# Substitutions in a minibinder against HyaF

The target is HyaF, a protein of the hydrogenase-1 operon in Enterobacteriaceae. The sequence used may cover only one domain.

Target sequence: MWQAATADTLPDDSLLPPPVAGLMNGLPLAHELLAHVRDPALQPHSINLTQLPLSEADRLFLARLCGHGNIQIRISGYGESQINATALRHLWHVRCLDALKGPLLDSYEICPLPELVLAAPEDLADSRQRLDEVCRWLETR

The site centres on an exposed β-strand and the surface beside it. The starting design is a 79-residue minibinder.

Starting sequence: DPKDLKIEIIINDDGKTILIIIDPNDGTITFKTEGKPDFTAKINPDEFLAVIMLLYAYKNGKPVKITFKDDGTLEIEVD

Structure prediction before any mutation:
Amino acid sequence: MWQAATADTLPDDSLLPPPVAGLMNGLPLAHELLAHVRDPALQPHSINLTQLPLSEADRLFLARLCGHGNIQIRISGYGESQINATALRHLWHVRCLDALKGPLLDSYEICPLPELVLAAPEDLADSRQRLDEVCRWLETR
Amino acid sequence: DPKDLKIEIIINDDGKTILIIIDPNDGTITFKTEGKPDFTAKINPDEFLAVIMLLYAYKNGKPVKITFKDDGTLEIEVD
Repeated sequence: MWQAATADTLPDDSLLPPPVAGLMNGLPLAHELLAHVRDPALQPHSINLTQLPLSEADRLFLARLCGHGNIQIRISGYGESQINATALRHLWHVRCLDALKGPLLDSYEICPLPELVLAAPEDLADSRQRLDEVCRWLETR
Repeated sequence: DPKDLKIEIIINDDGKTILIIIDPNDGTITFKTEGKPDFTAKINPDEFLAVIMLLYAYKNGKPVKITFKDDGTLEIEVD
């Protein structure tokens, strides 16, 4: 039998890693992440890093703050998508690379499950009735 | 080429690694874990979406039970 982990923690400012030399955009981004993760409503949110000028220190700072969760998803084909759970509740680190391994997307996603994973089943046969049964089974007590 | 699509899911559960491979081209799902033979089943859209919902339940810390039935299908329970 397989069981899910329960390990999300609520972040606060005391959990911020110590600043290091070369830290720039990483600190305000960390505060933005924490503000959204702390929100009890937990509205879906995306923080796109793709075009931001981030130093190595910025990336290390964010990685230390976010940590590693239990789930890693790799979608491969015409490129590669990596969807990694972080240690923070509902926070995912998403990277999409093109066929030449250049970054198309680098983002932190605040959501129960990233939509990129849900889009992968579109190539399978359409079976609405079976889907409705599974959803009811998961939602009932 | 959409025929090359593959989804690999790695779950680390208390020191054990569970690998789930979904191949939409073959319509198969494969479960691999240490100490057990690999298990491969044909998947239809309902079972594929059930695996997505399993990941949702797992991320939210809900217990999940997976049963591999004799007819080659799988059943997923979320508490």

The binder's first strand pairs with target residues N70 to S76 through backbone hydrogen bonds, while its helix lies against target H90, W92 and P112. All structures and outcomes here are computational predictions, untested by experiment. Each design is compared with the baseline, the best sequence up to that point, and all substitutions are in the binder.

## Design 1: E8→R and D13→L

With E8→R and D13→L together, the design ranks worse than the start. In the first strand, binder E8 forms a salt bridge with target R74, while D13 only grazes target W2. The variant has no reliable docked position. Arginine facing arginine plausibly repels, but this pair does not separate the two effects. The baseline is unchanged.

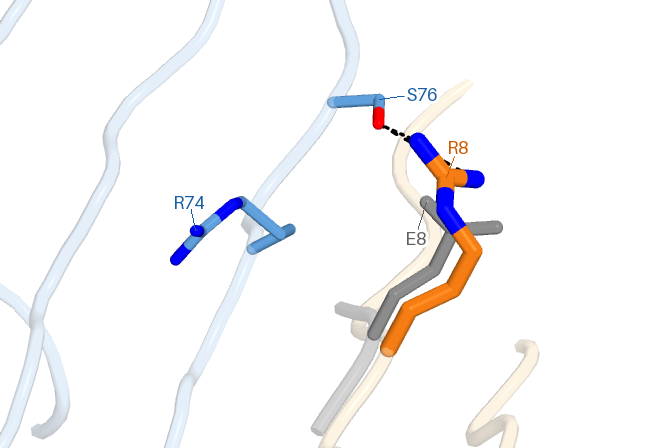
E8→R near target R74 and S76, with the old side chain in gray, the new one in orange and target residues in blue. Here and below, any dashes link polar atoms that lie close in one sampled model; the text goes by what most predictions agree on, which may be fewer bonds.

## Design 2: K59→A

K59→A, in the binder's helix, is predicted to boost binding greatly. The lysine lay against target A85 and W92 and hydrogen-bonded to the backbone of T86; alanine keeps only the W92 contact. The binder shifts, bringing its F48, L49 and I52 against target L118, R130 and L131, respectively. The long, charged lysine probably kept the helix from settling onto this surface. This design becomes the baseline.

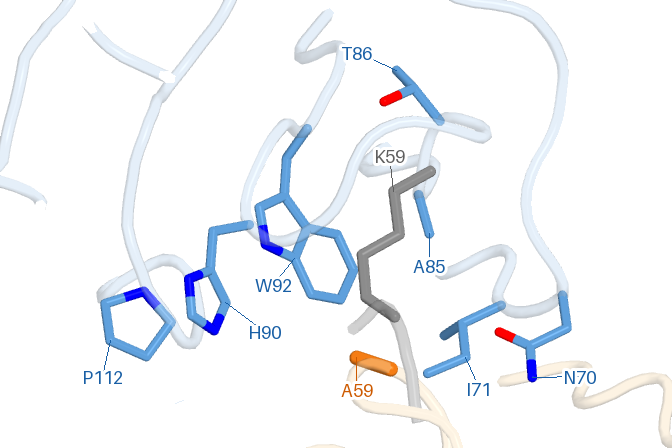
K59→A with target A85, T86, H90 and W92.

## Design 3: E8→Q

Predicted affinity is lower with E8→Q. Glutamine preserves the backbone hydrogen bond to target R74 but cannot form the salt bridge, and binder Y58 loses its backbone bond to target N70. Because the two side chains are similar in size, the missing charge is the likely cause. E8 stays.

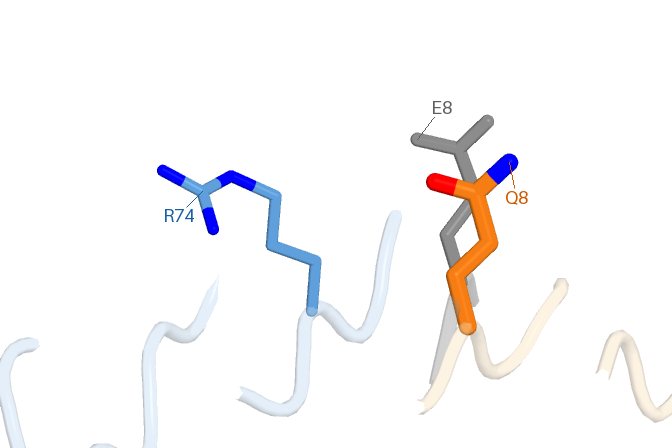
E8→Q beside target R74.

## Design 4: E8→S and Y56→F

The modelled interaction gets much weaker when E8→S is combined with Y56→F. In the baseline, binder Y56 touches target P112, C135 and L138 and hydrogen-bonds to E139. Phenylalanine lacks the hydroxyl for that bond, and serine cannot make the salt bridge to target R74. The complex is too uncertain to show which loss matters more, and neither substitution is kept.

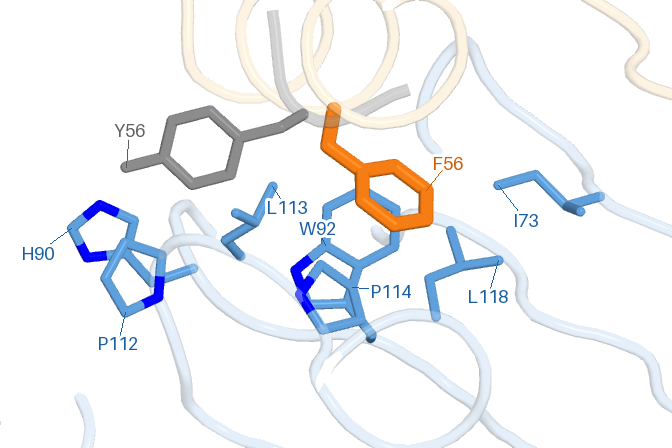
Y56→F among target W92, P112, L113 and L118.

## Design 5: N12→V

N12→V leaves the ranking about the same. Valine retains the hydrogen bond to target N70, as expected for a bond made by the backbone. Binder Y58 and V78 lose their contacts with target I71 and L138, and binder K62 nears the like-charged target R141, with no evident net cost. The baseline keeps N12.

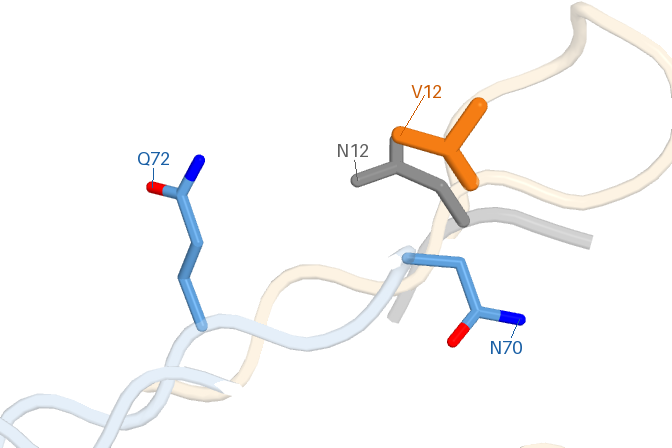
N12→V next to target N70 and Q72.

## Design 6: I9→W

This design, carrying I9→W, ranks far worse. Binder I9 rests on target I73 within the strand pairing, and with tryptophan no dependable binding arrangement emerges. The large ring probably cannot fit where the compact isoleucine does, so I9 is retained.

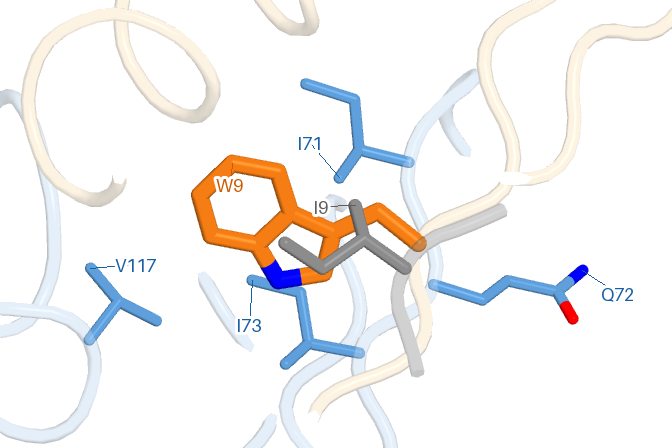
I9→W near target I71, I73 and V117, with the variant overlaid on the earlier design's pose.

## Design 7: L49→Y

Predicted affinity hardly moves with L49→Y in the helix. Leucine touched target R130 and L131; tyrosine touches R130 and V134 and hydrogen-bonds to the R130 backbone. The binder repositions, gaining a contact between its Y58 and target W2 but losing links to target L118, N70 and L138. Gains and losses appear to cancel, and L49 stays.

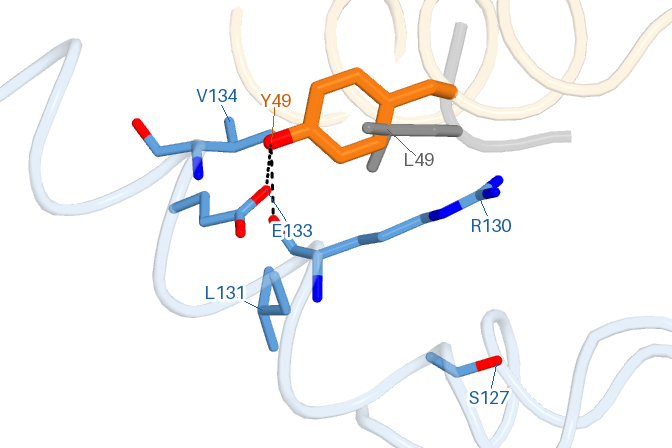
L49→Y against target R130, L131 and V134.

## Design 8: I11→F

I11→F is predicted to diminish binding sharply. Both side chains reach target I71 from the first strand, but with phenylalanine, binder F48, Y58 and V78 lose contacts with target L118, N70 and L138. Isoleucine's shape may be needed to seat the binder properly. The substitution is dropped.

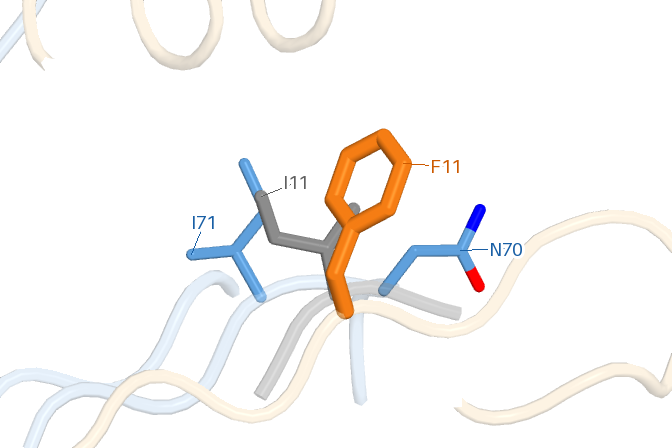
I11→F beside target N70 and I71.

## Design 9: D79→E

The design with D79→E ranks level with the baseline. The binder's terminal aspartate made a backbone hydrogen bond to target R141, whereas glutamate has no persistent partner. Binder F48 also leaves target L118. The terminal bond seems to contribute little, and D79 remains.

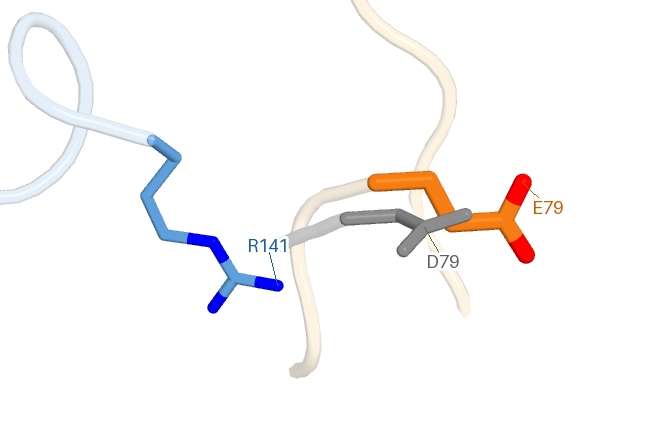
D79→E near target R141.

## Design 10: D46→Y and M53→A

Pairing D46→Y with M53→A lowers predicted affinity. Binder D46 formed a salt bridge with target R130, and tyrosine finds no lasting contact in its place. Further along the helix, methionine touched target V134, while alanine touches W137. Contacts with target L118, L131 and N70 also disappear. Either the lost charge or the smaller side chain could be responsible, and neither is carried forward.

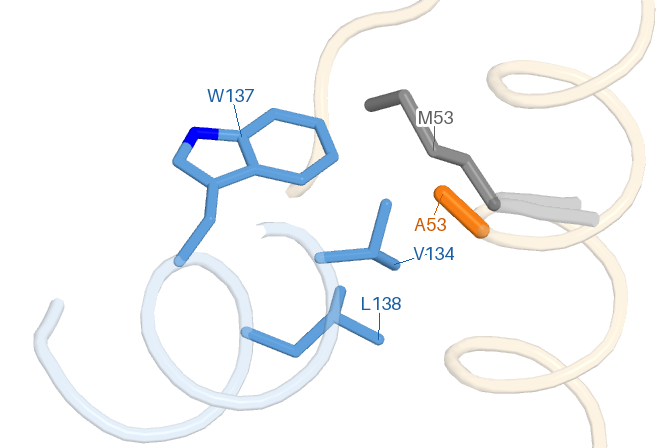
M53→A facing target V134, W137 and L138.

## Design 11: V78→E

V78→E makes little difference to the modelled interaction. In the binder's last strand, valine touched target L138, and glutamate lies against W137 instead. Binder F48 moves from target L118 to P121, L55 gains target I73, and Y58 loses its bond to target N70. Position 78 seems peripheral enough to tolerate a charge, but the baseline stands.

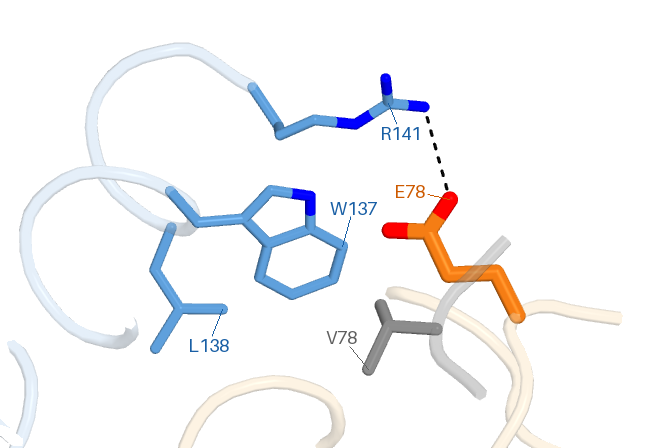
V78→E with target W137, L138 and R141.

## Design 12: I11→L

Predicted affinity is far lower with I11→L. The original isoleucine contacts target I71, but the leucine variant cannot be placed on the target with confidence. Leucine is the same size, so bulk alone does not explain this. Together with the phenylalanine result, it suggests a need for isoleucine's β-branched shape, which also suits a strand. I11 is kept.

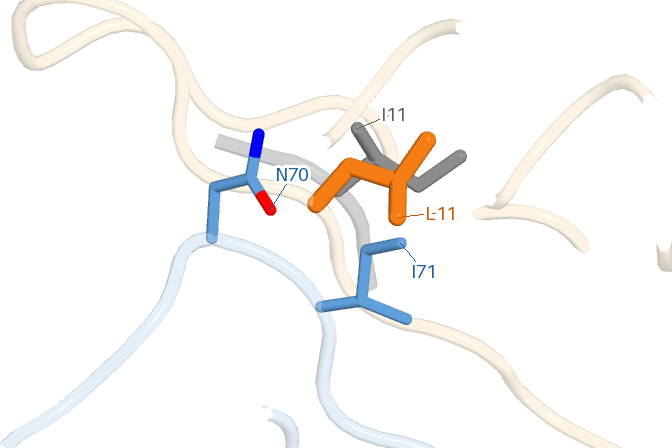
I11→L near target N70 and I71, with the variant superimposed on the earlier design's pose.

## Design 13: E8→R

On its own, E8→R ranks far worse than the baseline. The acidic partner of target R74 becomes another positive charge, and the model yields no trustworthy complex. Since neutral glutamine carries a smaller penalty, the likely reading is that losing the attraction hurts and adding repulsion hurts more. Glutamate stays.

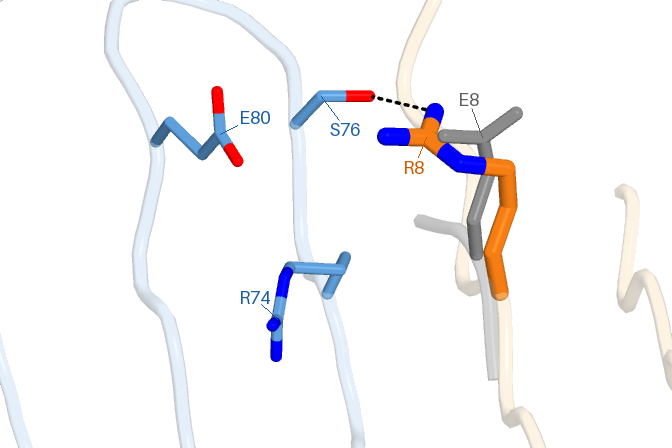
E8→R with target R74, S76 and E80.

## Design 14: Y56→R

Y56→R makes the modelled interaction much weaker. Tyrosine's contacts with target P112, C135, L138 and E139 vanish, and arginine forms no stable replacement. Binder F48, I52 and Y58 also lose contacts with target L118, L131 and N70. A flexible, charged side chain appears ill suited to this largely nonpolar patch, so Y56 is retained.

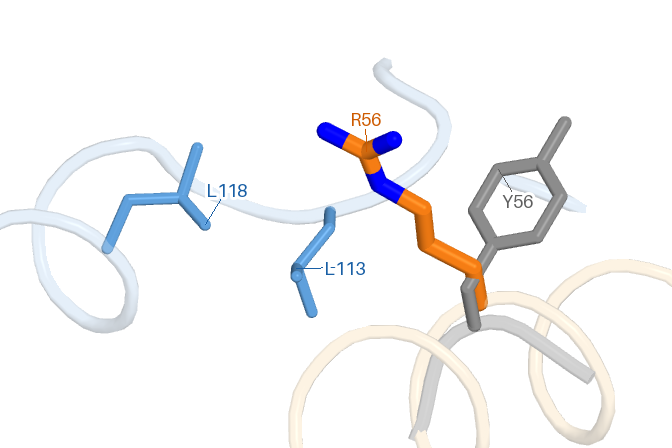
Y56→R near target L113 and L118, with the old binder overlaid on the new pose.

## Design 15: E8→G and I10→L

Together, E8→G and I10→L are predicted to diminish binding severely. Binder E8 and I10 pair through their backbones with target R74 and Q72, and the variant's placement is unresolved. Glycine removes the salt bridge, and both replacements favor strands less than the originals. Their separate effects are unknown, and both are discarded.

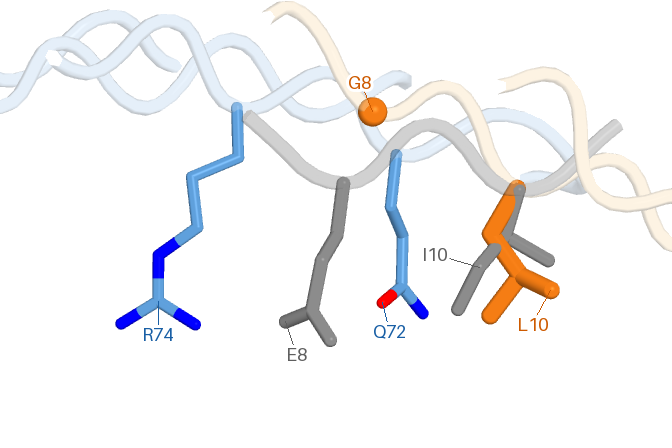
E8→G and I10→L opposite target R74 and Q72.

## Design 16: A59→V

A59→V has an essentially neutral effect on the ranking. Valine keeps the contact with target W92 and adds H90. Binder P24, P45 and F48 reach target L124, A125 and P121, while links to target L118, N70 and L138 are lost. The position seems to accept either small nonpolar residue, and alanine stays.

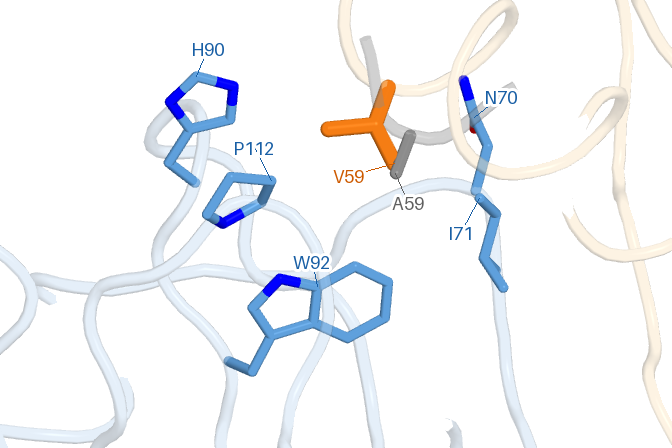
A59→V against target H90 and W92.

## Design 17: N60→E

The modelled interaction gets stronger with N60→E in the helix. Glutamate preserves asparagine's hydrogen bond to target H90 and adds a salt bridge to target R89, which probably accounts for the gain. Helix contacts also rearrange: binder P45, I52 and M53 now meet target R130, V134 and W137, replacing earlier contacts of L49, I52 and M53. This design is the new baseline.

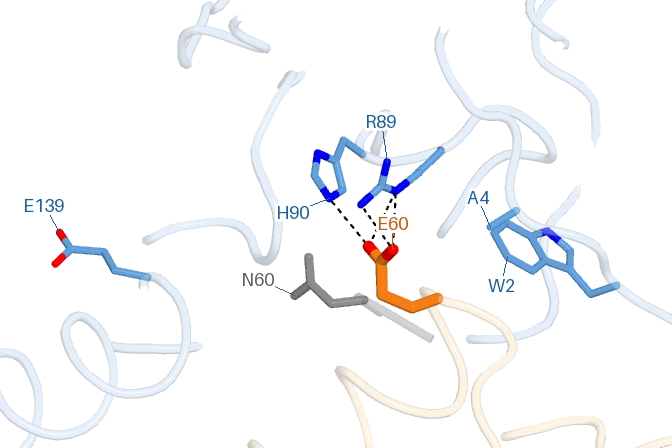
N60→E with target R89 and H90.

## Design 18: P24→A and F48→L

With P24→A and F48→L, the design ranks better. In a binder loop, proline rested on target L124, which alanine only brushes. In the helix, leucine keeps phenylalanine's contact with target P121 and adds A125. Binder L5 and I22 now reach target L124, and I52 reaches P121. Smaller side chains may let the surfaces fit more closely, though neither substitution can be credited alone. Both are carried forward.

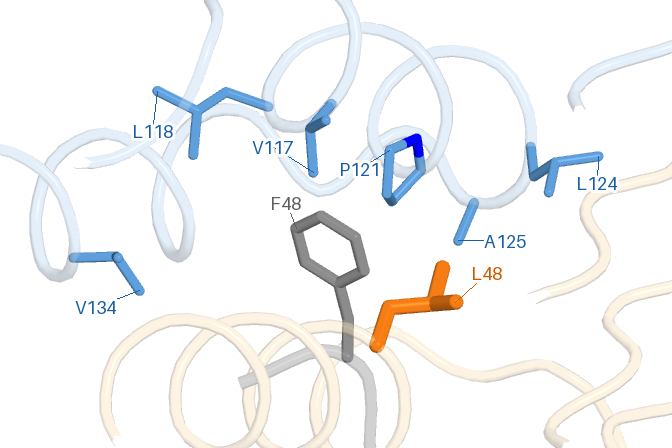
F48→L among target L118, P121, L124 and A125.

## The final design

Design 18 is the best overall, combining P24→A, F48→L, K59→A and N60→E. It ranks far better than the start, and its interface is predicted with confidence.

Final sequence: DPKDLKIEIIINDDGKTILIIIDANDGTITFKTEGKPDFTAKINPDELLAVIMLLYAYAEGKPVKITFKDDGTLEIEVD

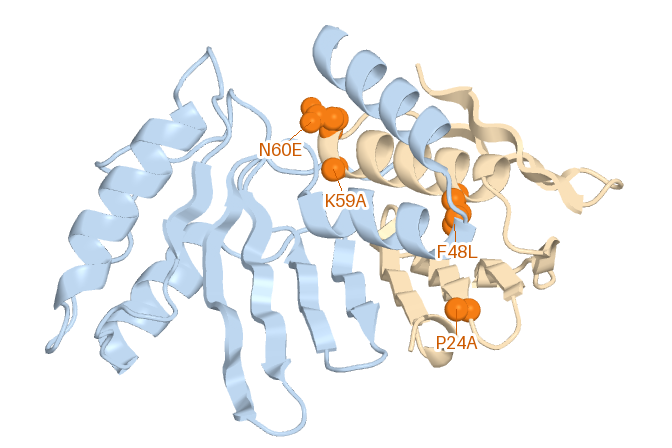
The final complex, with the target in pale blue, the binder in pale orange and side chains that differ from the start as orange spheres.

## What the predictions favor against HyaF

The predictions favor a binder strand that pairs with the target's N70 to S76 through positions 6, 8, 10 and 12. Glutamate is preferred at binder position 8, opposite target R74, and isoleucine at 9 and 11, beside target I73 and I71.

On the binder's helix, they favor tyrosine at 56, alanine or valine at 59 against target W92, and glutamate at 60 for target R89 and H90. Leucine 48 and isoleucine 52 cover target P121, and aspartate 46 pairs with target R130, although none of these is tested alone. Binder positions 12, 49, 78 and 79 tolerate the substitutions tried.

The predictions argue against removing or reversing the charge at binder position 8, tryptophan at 9, leucine or phenylalanine at 11, arginine at 56 and lysine at 59.